# Shaping a minibinder against an Ignisphaera aggregans CARD domain-containing protein

This site on the CARD domain-containing protein from Ignisphaera aggregans mixes leucines, valines and a tyrosine with charged residues of both signs. A binder must cover the greasy surface while leaving the charges either paired or in water.

Target sequence: MVKRKRDRLSILFDILKALSEEPQNPTKLAVLVNMPYDRLKKILDELVEKGLLQYEEQGRVRIYSLSKDGCKVYEELRRVRKVLQDYGLLD

Starting minibinder, 80 residues: NEEEEEEELKEEIVSLILMAFIKGLSRFYAARGIMNKEDFKEKVQILKNKFQRYAKEVNNRPMPILIDLIYENFMEELDQ

A model of the two together, with the target as the first chain:
């Protein structure tokens, strides 16, 4: 049995869902979304660039949370996820 | 009450635009093996750009971001 890679939108959904529950440091977030830290860090930088995430520095650690836009994107993704799956556009 | 009704209407319009975009993508996905690859990519981008304009007209800040994310996922899945 060959396990298919998790698509980009499913990864995004997992990250947004985890952060919708509470702010997270990237080490804990990597565990929560089952992803290597280095890969997660690149995605987090992209999501901050897109304005979906924000972070605060607490000492040497960044604590990520959803921005206002990130919250709304997550809410809409929740609504359309099933539709995307039904159309075969998402696993 | 008027403010709440206006907000609900905006949410309905946002949902309708997203559903129309997703339906458009599903039609292209069904046809993915039939047309020239470059033609296909161009037509999907035209669809995405059209819905980006709709998103901007309704002045819903997260919607253009969401359309881009769905489009990017669709295009990546095509290359696999």
């Amino acid at each position: 049995m060959v396990k298919r890679k998790r698509d980009r939108l499913s990864i995004l959904f997992d990250i947004l869902k985890a952060l919708s529950e509470e702010p997270q440091n990237p080490t804990k977030l990597a565990v929560l979304v089952n992803m290597p830290y280095d890969r997660l860090k690149k995605i987090l930088d992209e999501l901050v660039e897109k304005g979906l995430l924000q972070y605060e520095e607490q000492g040497r650690v960044r604590i990520y949370s959803l921005s206002k836009d990130g919250c709304k994107v997550y809410e809409e993704l929740r609504r359309v996820r099933k539709v995307l799956q039904d159309y075969g556009l998402l696993d | 009450n008027e403010e709440e009704e206006e907000e609900e209407l905006k949410e309905e319009i946002v949902s309708l635009i997203l559903m129309a975009f997703i339906k458009g993508l599903s039609r292209f996905y069904a046809a993915r093996g039939i047309m020239n690859k470059e033609d296909f990519k161009e037509k999907v981008q035209i669809l995405k750009n059209k819905f980006q304009r709709y998103a901007k007209e309704v002045n819903n800040r997260p919607m253009p971001i969401l359309i881009d994310l769905i489009y990017e996922n669709f295009m990546e899945e095509l290359d696999q």

On the binder's helix 1, Ile22 rests against target Val80, Leu84 and Tyr87, while Ser26 meets target Tyr87 and Tyr29 meets target Leu89. Helix 3 brings Ile65, Leu66, Leu69 and Phe74 to the interface and forms salt bridges to target Arg4, Arg8 and Asp69.

All structures and binding outcomes here are computational estimates, with none measured experimentally. Each variant is compared with the current lead, initially the starting design, and its substitutions carry forward only if it comes out ahead.

## K23M, S26F and F74I

K23M, S26F and F74I together come out far behind in the prediction. Originally, binder Lys23 grazes target Tyr87, Ser26 sits against that ring, and Phe74 meets target Leu89. The variant has no reliable docked arrangement, so its contacts cannot show which substitution is responsible.

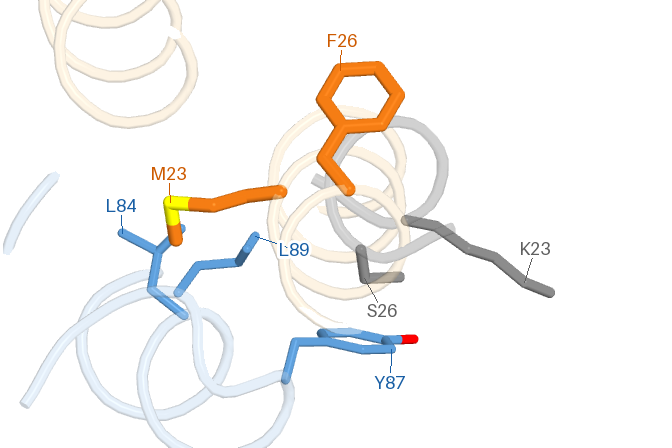
K23M and S26F near target Leu84, Tyr87 and Leu89, with old side chains gray, new ones orange and target residues blue. Only one of the repeated predictions is pictured each time, with dashes for its possible hydrogen bonds; the text follows the consensus of the predictions, so the two can differ.

## Y29F, R61Q and I65T

With Y29F, R61Q and I65T, the design is predicted to bind far worse. Neutral glutamine cannot preserve binder Arg61's salt bridge to target Asp69, threonine offers target Leu52 and Val73 less hydrocarbon than isoleucine, and binder position 29 loses its hydroxyl. Any could matter, and no dependable complex emerges.

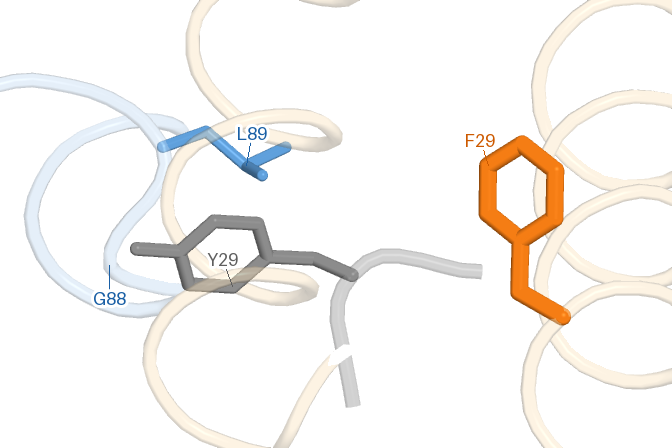
Y29F beside target Gly88 and Leu89.

## E11A, R61I and P62Q

The E11A, R61I and P62Q variant is expected to be a much weaker binder. Binder Glu11 has no stable partner, whereas Arg61 pairs with target Asp69 and Pro62 leans on target Lys72. The helix 3 substitutions are therefore likelier causes, although the variant cannot be placed with confidence.

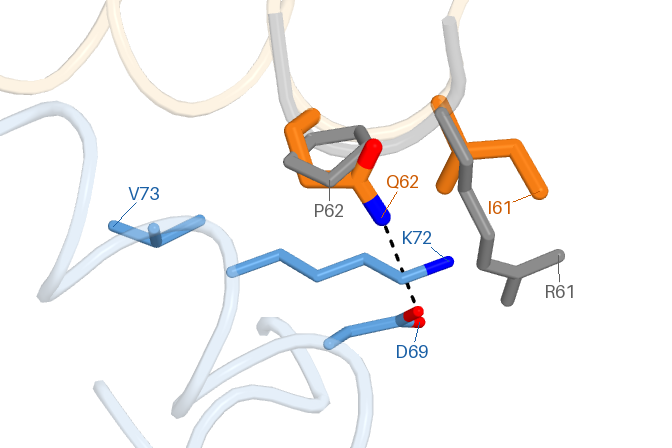
P62Q and R61I with target Asp69, Lys72 and Val73.

## E11K

E11K comes out about level in the prediction and is not kept. The new helix 1 lysine only brushes target Arg79, where glutamate makes no lasting contact. Tolerance of a charge reversal suggests a peripheral position.

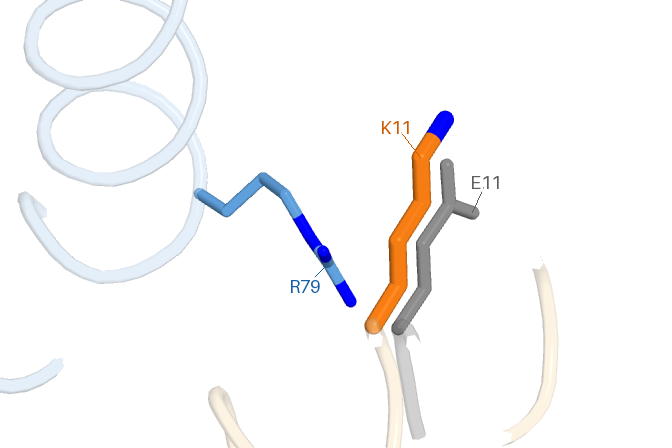
E11K near target Arg79.

## I70A, F74M and E76D

Combining I70A, F74M and E76D on helix 3 puts the design far behind in the prediction. In the current lead, Ile70 lightly touches target Leu9 and Leu84, Phe74 meets target Leu89, and Glu76 pairs with target Arg8. Smaller side chains may fall short of these partners, but the variant's placement is too uncertain to tell.

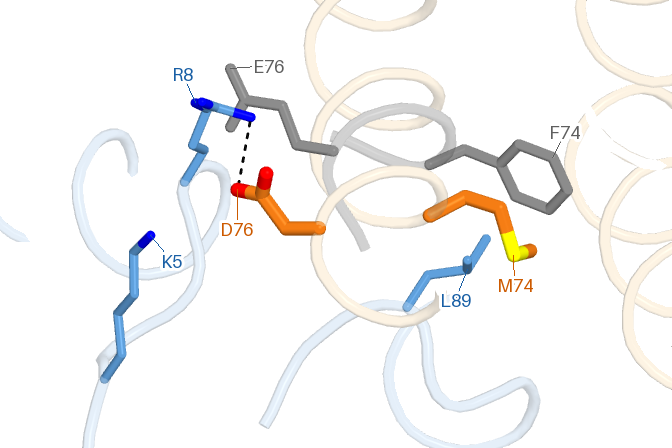
E76D and F74M with target Lys5, Arg8 and Leu89.

## S26G and E72F

The variant carrying S26G and E72F is predicted to bind worse. Binder Gly26 loses serine's contact with target Tyr87, and Phe72 gives up glutamate's salt bridge to target Arg8 without finding a steady partner. Binder Glu77 also loses its bridge to target Arg4. Either substitution could account for the decline.

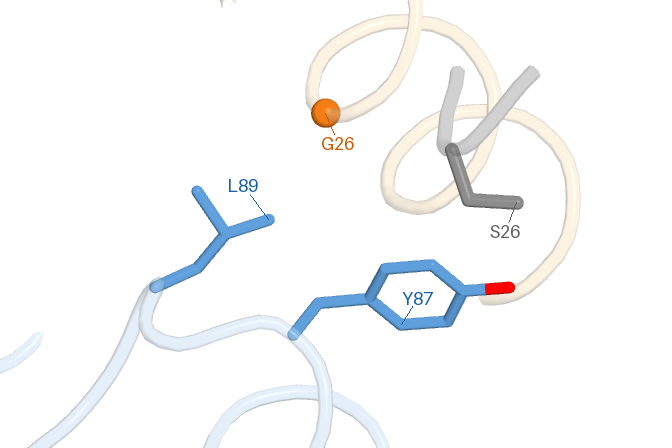
S26G beside target Tyr87 and Leu89.

## Y54Q

Y54Q comes out ahead in the prediction and becomes the current lead. Neither tyrosine nor glutamine at this helix 2 position steadily touches the target. Binder Pro62 gains contact with target Asp69, so a small shift of the helices is possible, but the contacts give no direct explanation.

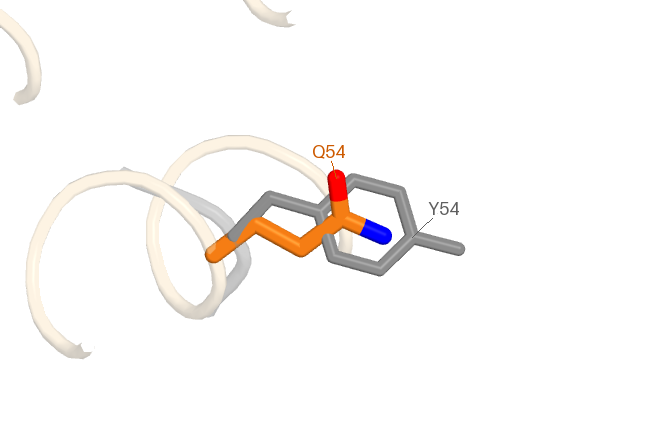
Y54Q, with no target residue close enough to be drawn.

## E72W

E72W is expected to make a much weaker binder. In the current lead, Glu72 on helix 3 forms its salt bridge with target Lys50, and tryptophan replaces this with no lasting contact. As with phenylalanine earlier, an aromatic ring seems a poor exchange for a carboxylate near positive target residues.

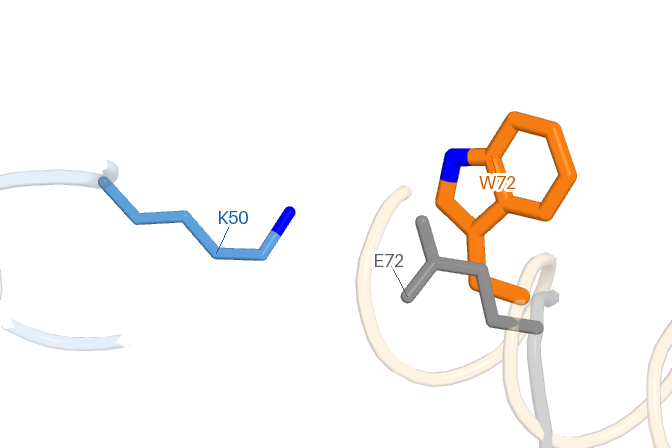
E72W near target Lys50.

## Y29F

On its own, Y29F falls far behind in the prediction. Binder Tyr29 lies against target Leu89, but the phenylalanine variant has no trustworthy bound position. Only a hydroxyl is removed, suggesting that polarity matters beside this target loop, although tyrosine's contacts show no hydrogen bond to explain it.

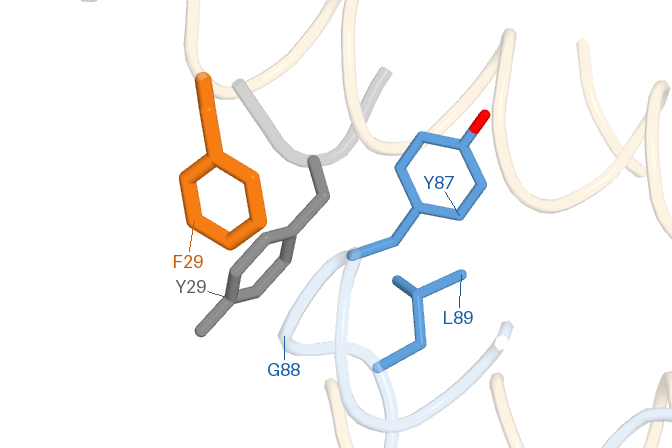
Y29F with target Tyr87, Gly88 and Leu89.

## L16V and S26A

With L16V and S26A, the design is predicted to bind better, and both carry forward. Binder position 16 has no steady target contact before or after. Ala26 keeps serine's contact with target Tyr87, and binder Tyr29 now also reaches target Gly88. Alanine favors helices and offers the ring a small nonpolar surface, a plausible benefit that cannot be separated from L16V.

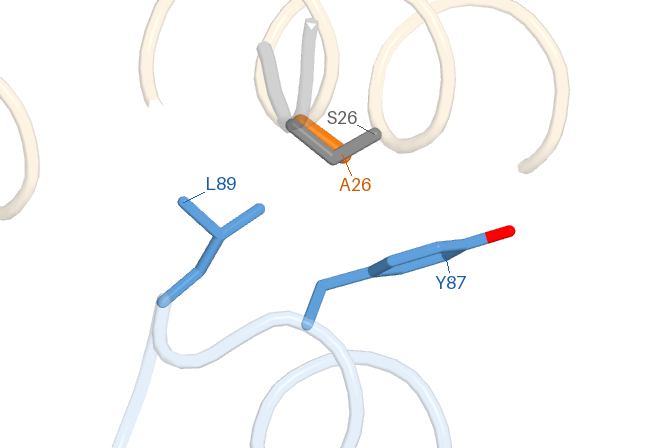
S26A beside target Tyr87 and Leu89.

## S15R

S15R yields what is expected to be a stronger binder, now the current lead. On helix 1, serine hydrogen-bonds to target Arg79. Arginine instead lies along that residue and forms a salt bridge with target Glu76. The pairing and added packing apparently outweigh the repulsion between neighboring positive charges.

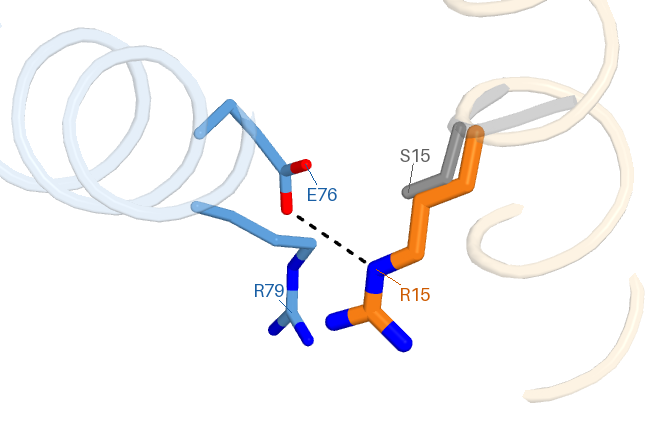
S15R with target Glu76 and Arg79.

## K23H

K23H comes out far behind in the prediction. In the current lead, Lys23 lies against target Tyr87, which histidine only skims. Binder Ile70 also shifts off target Leu84, and binder Asn73 loses a hydrogen bond to the backbone of target Leu89. Lysine's long, flexible chain may follow the tyrosine surface better than a short, rigid ring.

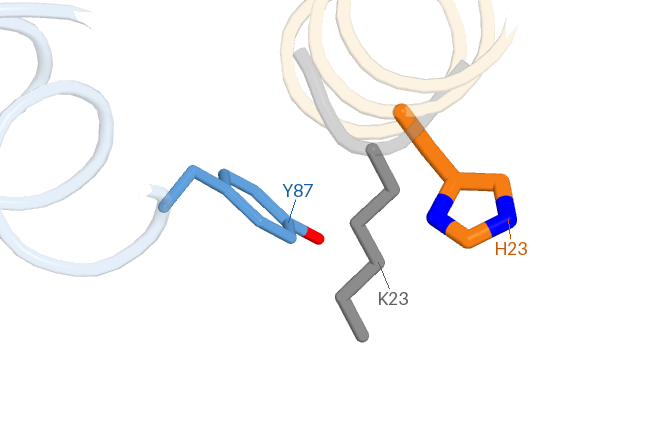
K23H beside target Tyr87.

## R15K, I22L and P62D

Predicted binding is far worse with R15K, I22L and P62D. Binder Lys15 lacks arginine's bridge to target Glu76. Leu22 keeps target Leu84 but trades Val80 and Tyr87 for Val83, illustrating how differently isomers can fit. Binder Asp62 puts negative charge beside target Asp69. Each is a plausible cost, and none is isolated.

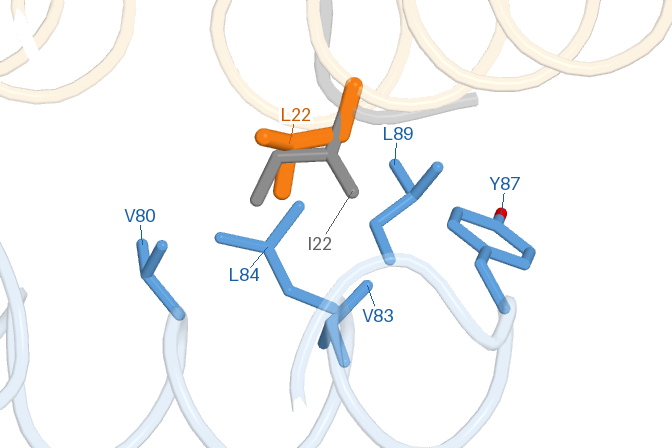
I22L among target Val80, Val83, Leu84, Tyr87 and Leu89.

## A26G, I65L and I70L

A much weaker binder is expected from A26G, I65L and I70L. Binder Gly26 retains only a glancing contact with target Tyr87. The leucines keep the old partners, with Leu65 adding target Asp69 and Leu70 adding target Leu9, so extra contacts alone guarantee little. Glycine's missing methyl and greater flexibility may contribute, as may the leucines' different branching.

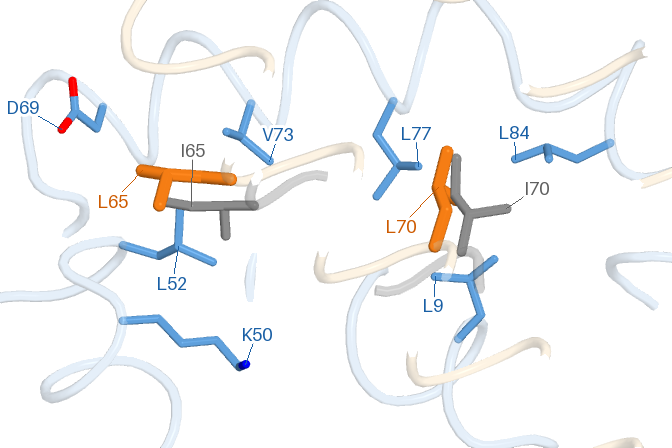
I65L and I70L with target Leu9, Lys50, Leu52, Asp69, Val73, Leu77 and Leu84.

## E77H

E77H leaves predicted binding essentially unchanged, and the current lead stays. Binder Glu77, late in helix 3, rests against target Asp7, while histidine only grazes target Asp7 and Asp91. Relief of charge repulsion may offset the lost contact, or the position may contribute little.

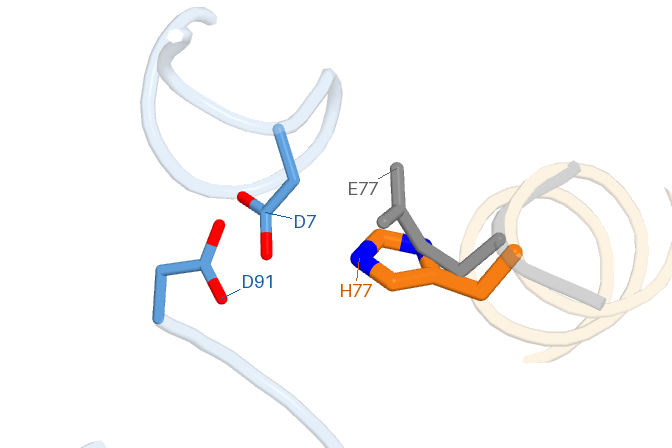
E77H near target Asp7 and Asp91.

## K23W

The K23W variant is predicted to bind far worse. Despite its size, tryptophan hardly touches target Tyr87, lysine's partner. As with histidine, binder Ile70 leaves target Leu84 and binder Asn73 loses its hydrogen bond to target Leu89. The repeated pattern suggests that a ring here disturbs how helix 3 sits as well.

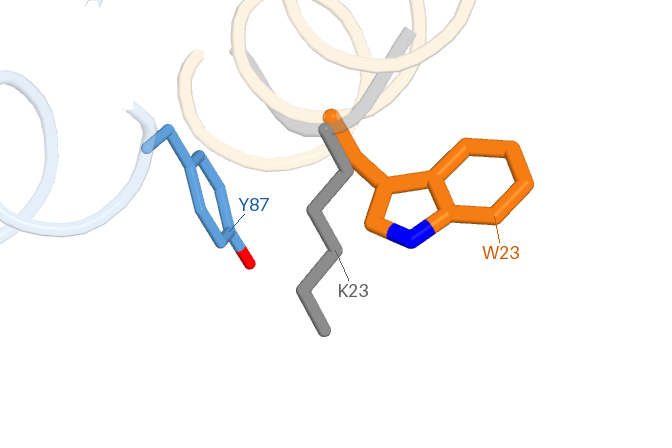
K23W beside target Tyr87.

## L25F, A26W and Y29F

Together, L25F, A26W and Y29F land far behind in the prediction. The original helix 1 residues all face the target stretch from Tyr87 to Leu89, and the variant gives no convincing complex. Tryptophan may overcrowd alanine's space, but Y29F is already strongly unfavorable alone, so crowding remains a guess.

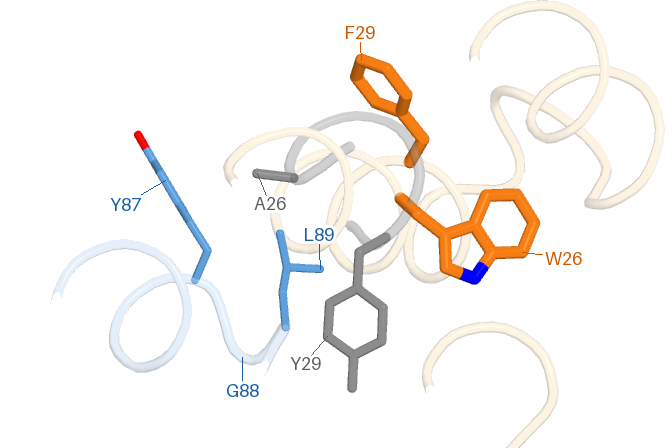
Y29F and A26W with target Tyr87, Gly88 and Leu89.

## L9E, L18V and Y29N

L9E, L18V and Y29N come out ahead in the prediction, and all are kept. Binder position 9 remains without a steady partner, while Val18 gives up leucine's contact with target Val80 and only brushes target Glu76. Binder Asn29 still meets target Leu89 and adds a hydrogen bond to the backbone of target Tyr87. Elsewhere, binder Met63 gains target Lys72 and Val73, and binder Asn73 hydrogen-bonds to target Asp7. The result fits a preference for polarity at position 29, without isolating it.

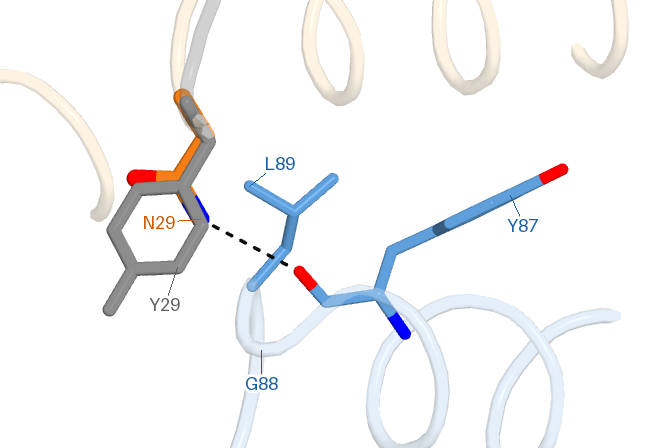
Y29N with target Tyr87, Gly88 and Leu89.

## The design with L9E, S15R, L16V, L18V, S26A, Y29N and Y54Q

This last variant is the best overall. It is predicted to bind far better than the starting design, with a confidently modelled interface.

Final sequence: NEEEEEEEEKEEIVRVIVMAFIKGLARFNAARGIMNKEDFKEKVQILKNKFQRQAKEVNNRPMPILIDLIYENFMEELDQ

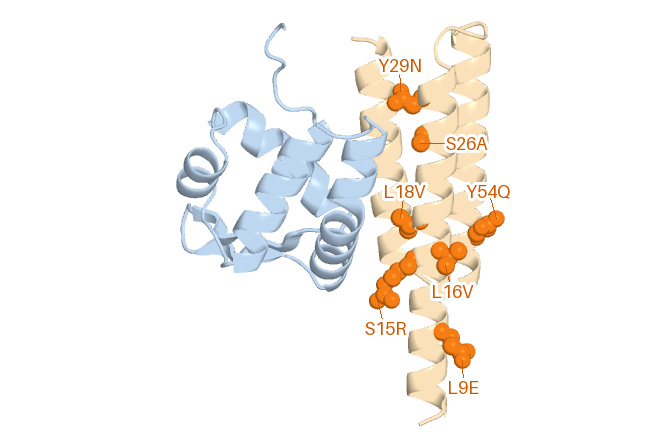
The whole final complex, with the target pale blue, the binder pale orange and side chains that differ from the start as orange spheres.

## What this target wants from a binder

The predictions favor a closely fitted nonpolar center. On helix 1, Met19 and Ile22 cover target Val80, Val83, Leu84 and Tyr87. On helix 3, Met63, Ile65, Leu66, Leu69, Ile70 and Phe74 cover target Leu12, Leu52, Val73, Leu77, Leu84 and Leu89. Even conservative substitutions at binder positions 22, 65 and 70 fare poorly, though only combinations test them.

Around target Tyr87 and the following loop, the favored binder has a flexible lysine at 23, a small side chain such as alanine at 26, and a polar group at 29, supplied by asparagine or tyrosine.

Polar contacts complete the modelled interface. Binder Arg61 pairs with target Asp69, binder Glu72 pairs with target Lys50, and binder Asn73 hydrogen-bonds to the backbone of target Arg8, Leu9 and Leu89. Arginine is favored at binder position 15, where it still lies against target Arg79, although its bridge to target Glu76 is absent from the final model.

The clearest things to avoid in the binder, each predicted from single substitutions, are histidine or tryptophan at 23, phenylalanine at 29 and tryptophan at 72. Combined variants also caution against glycine or bulky rings at 26, removing the charge at 61, and placing an acid at 62 beside target Asp69.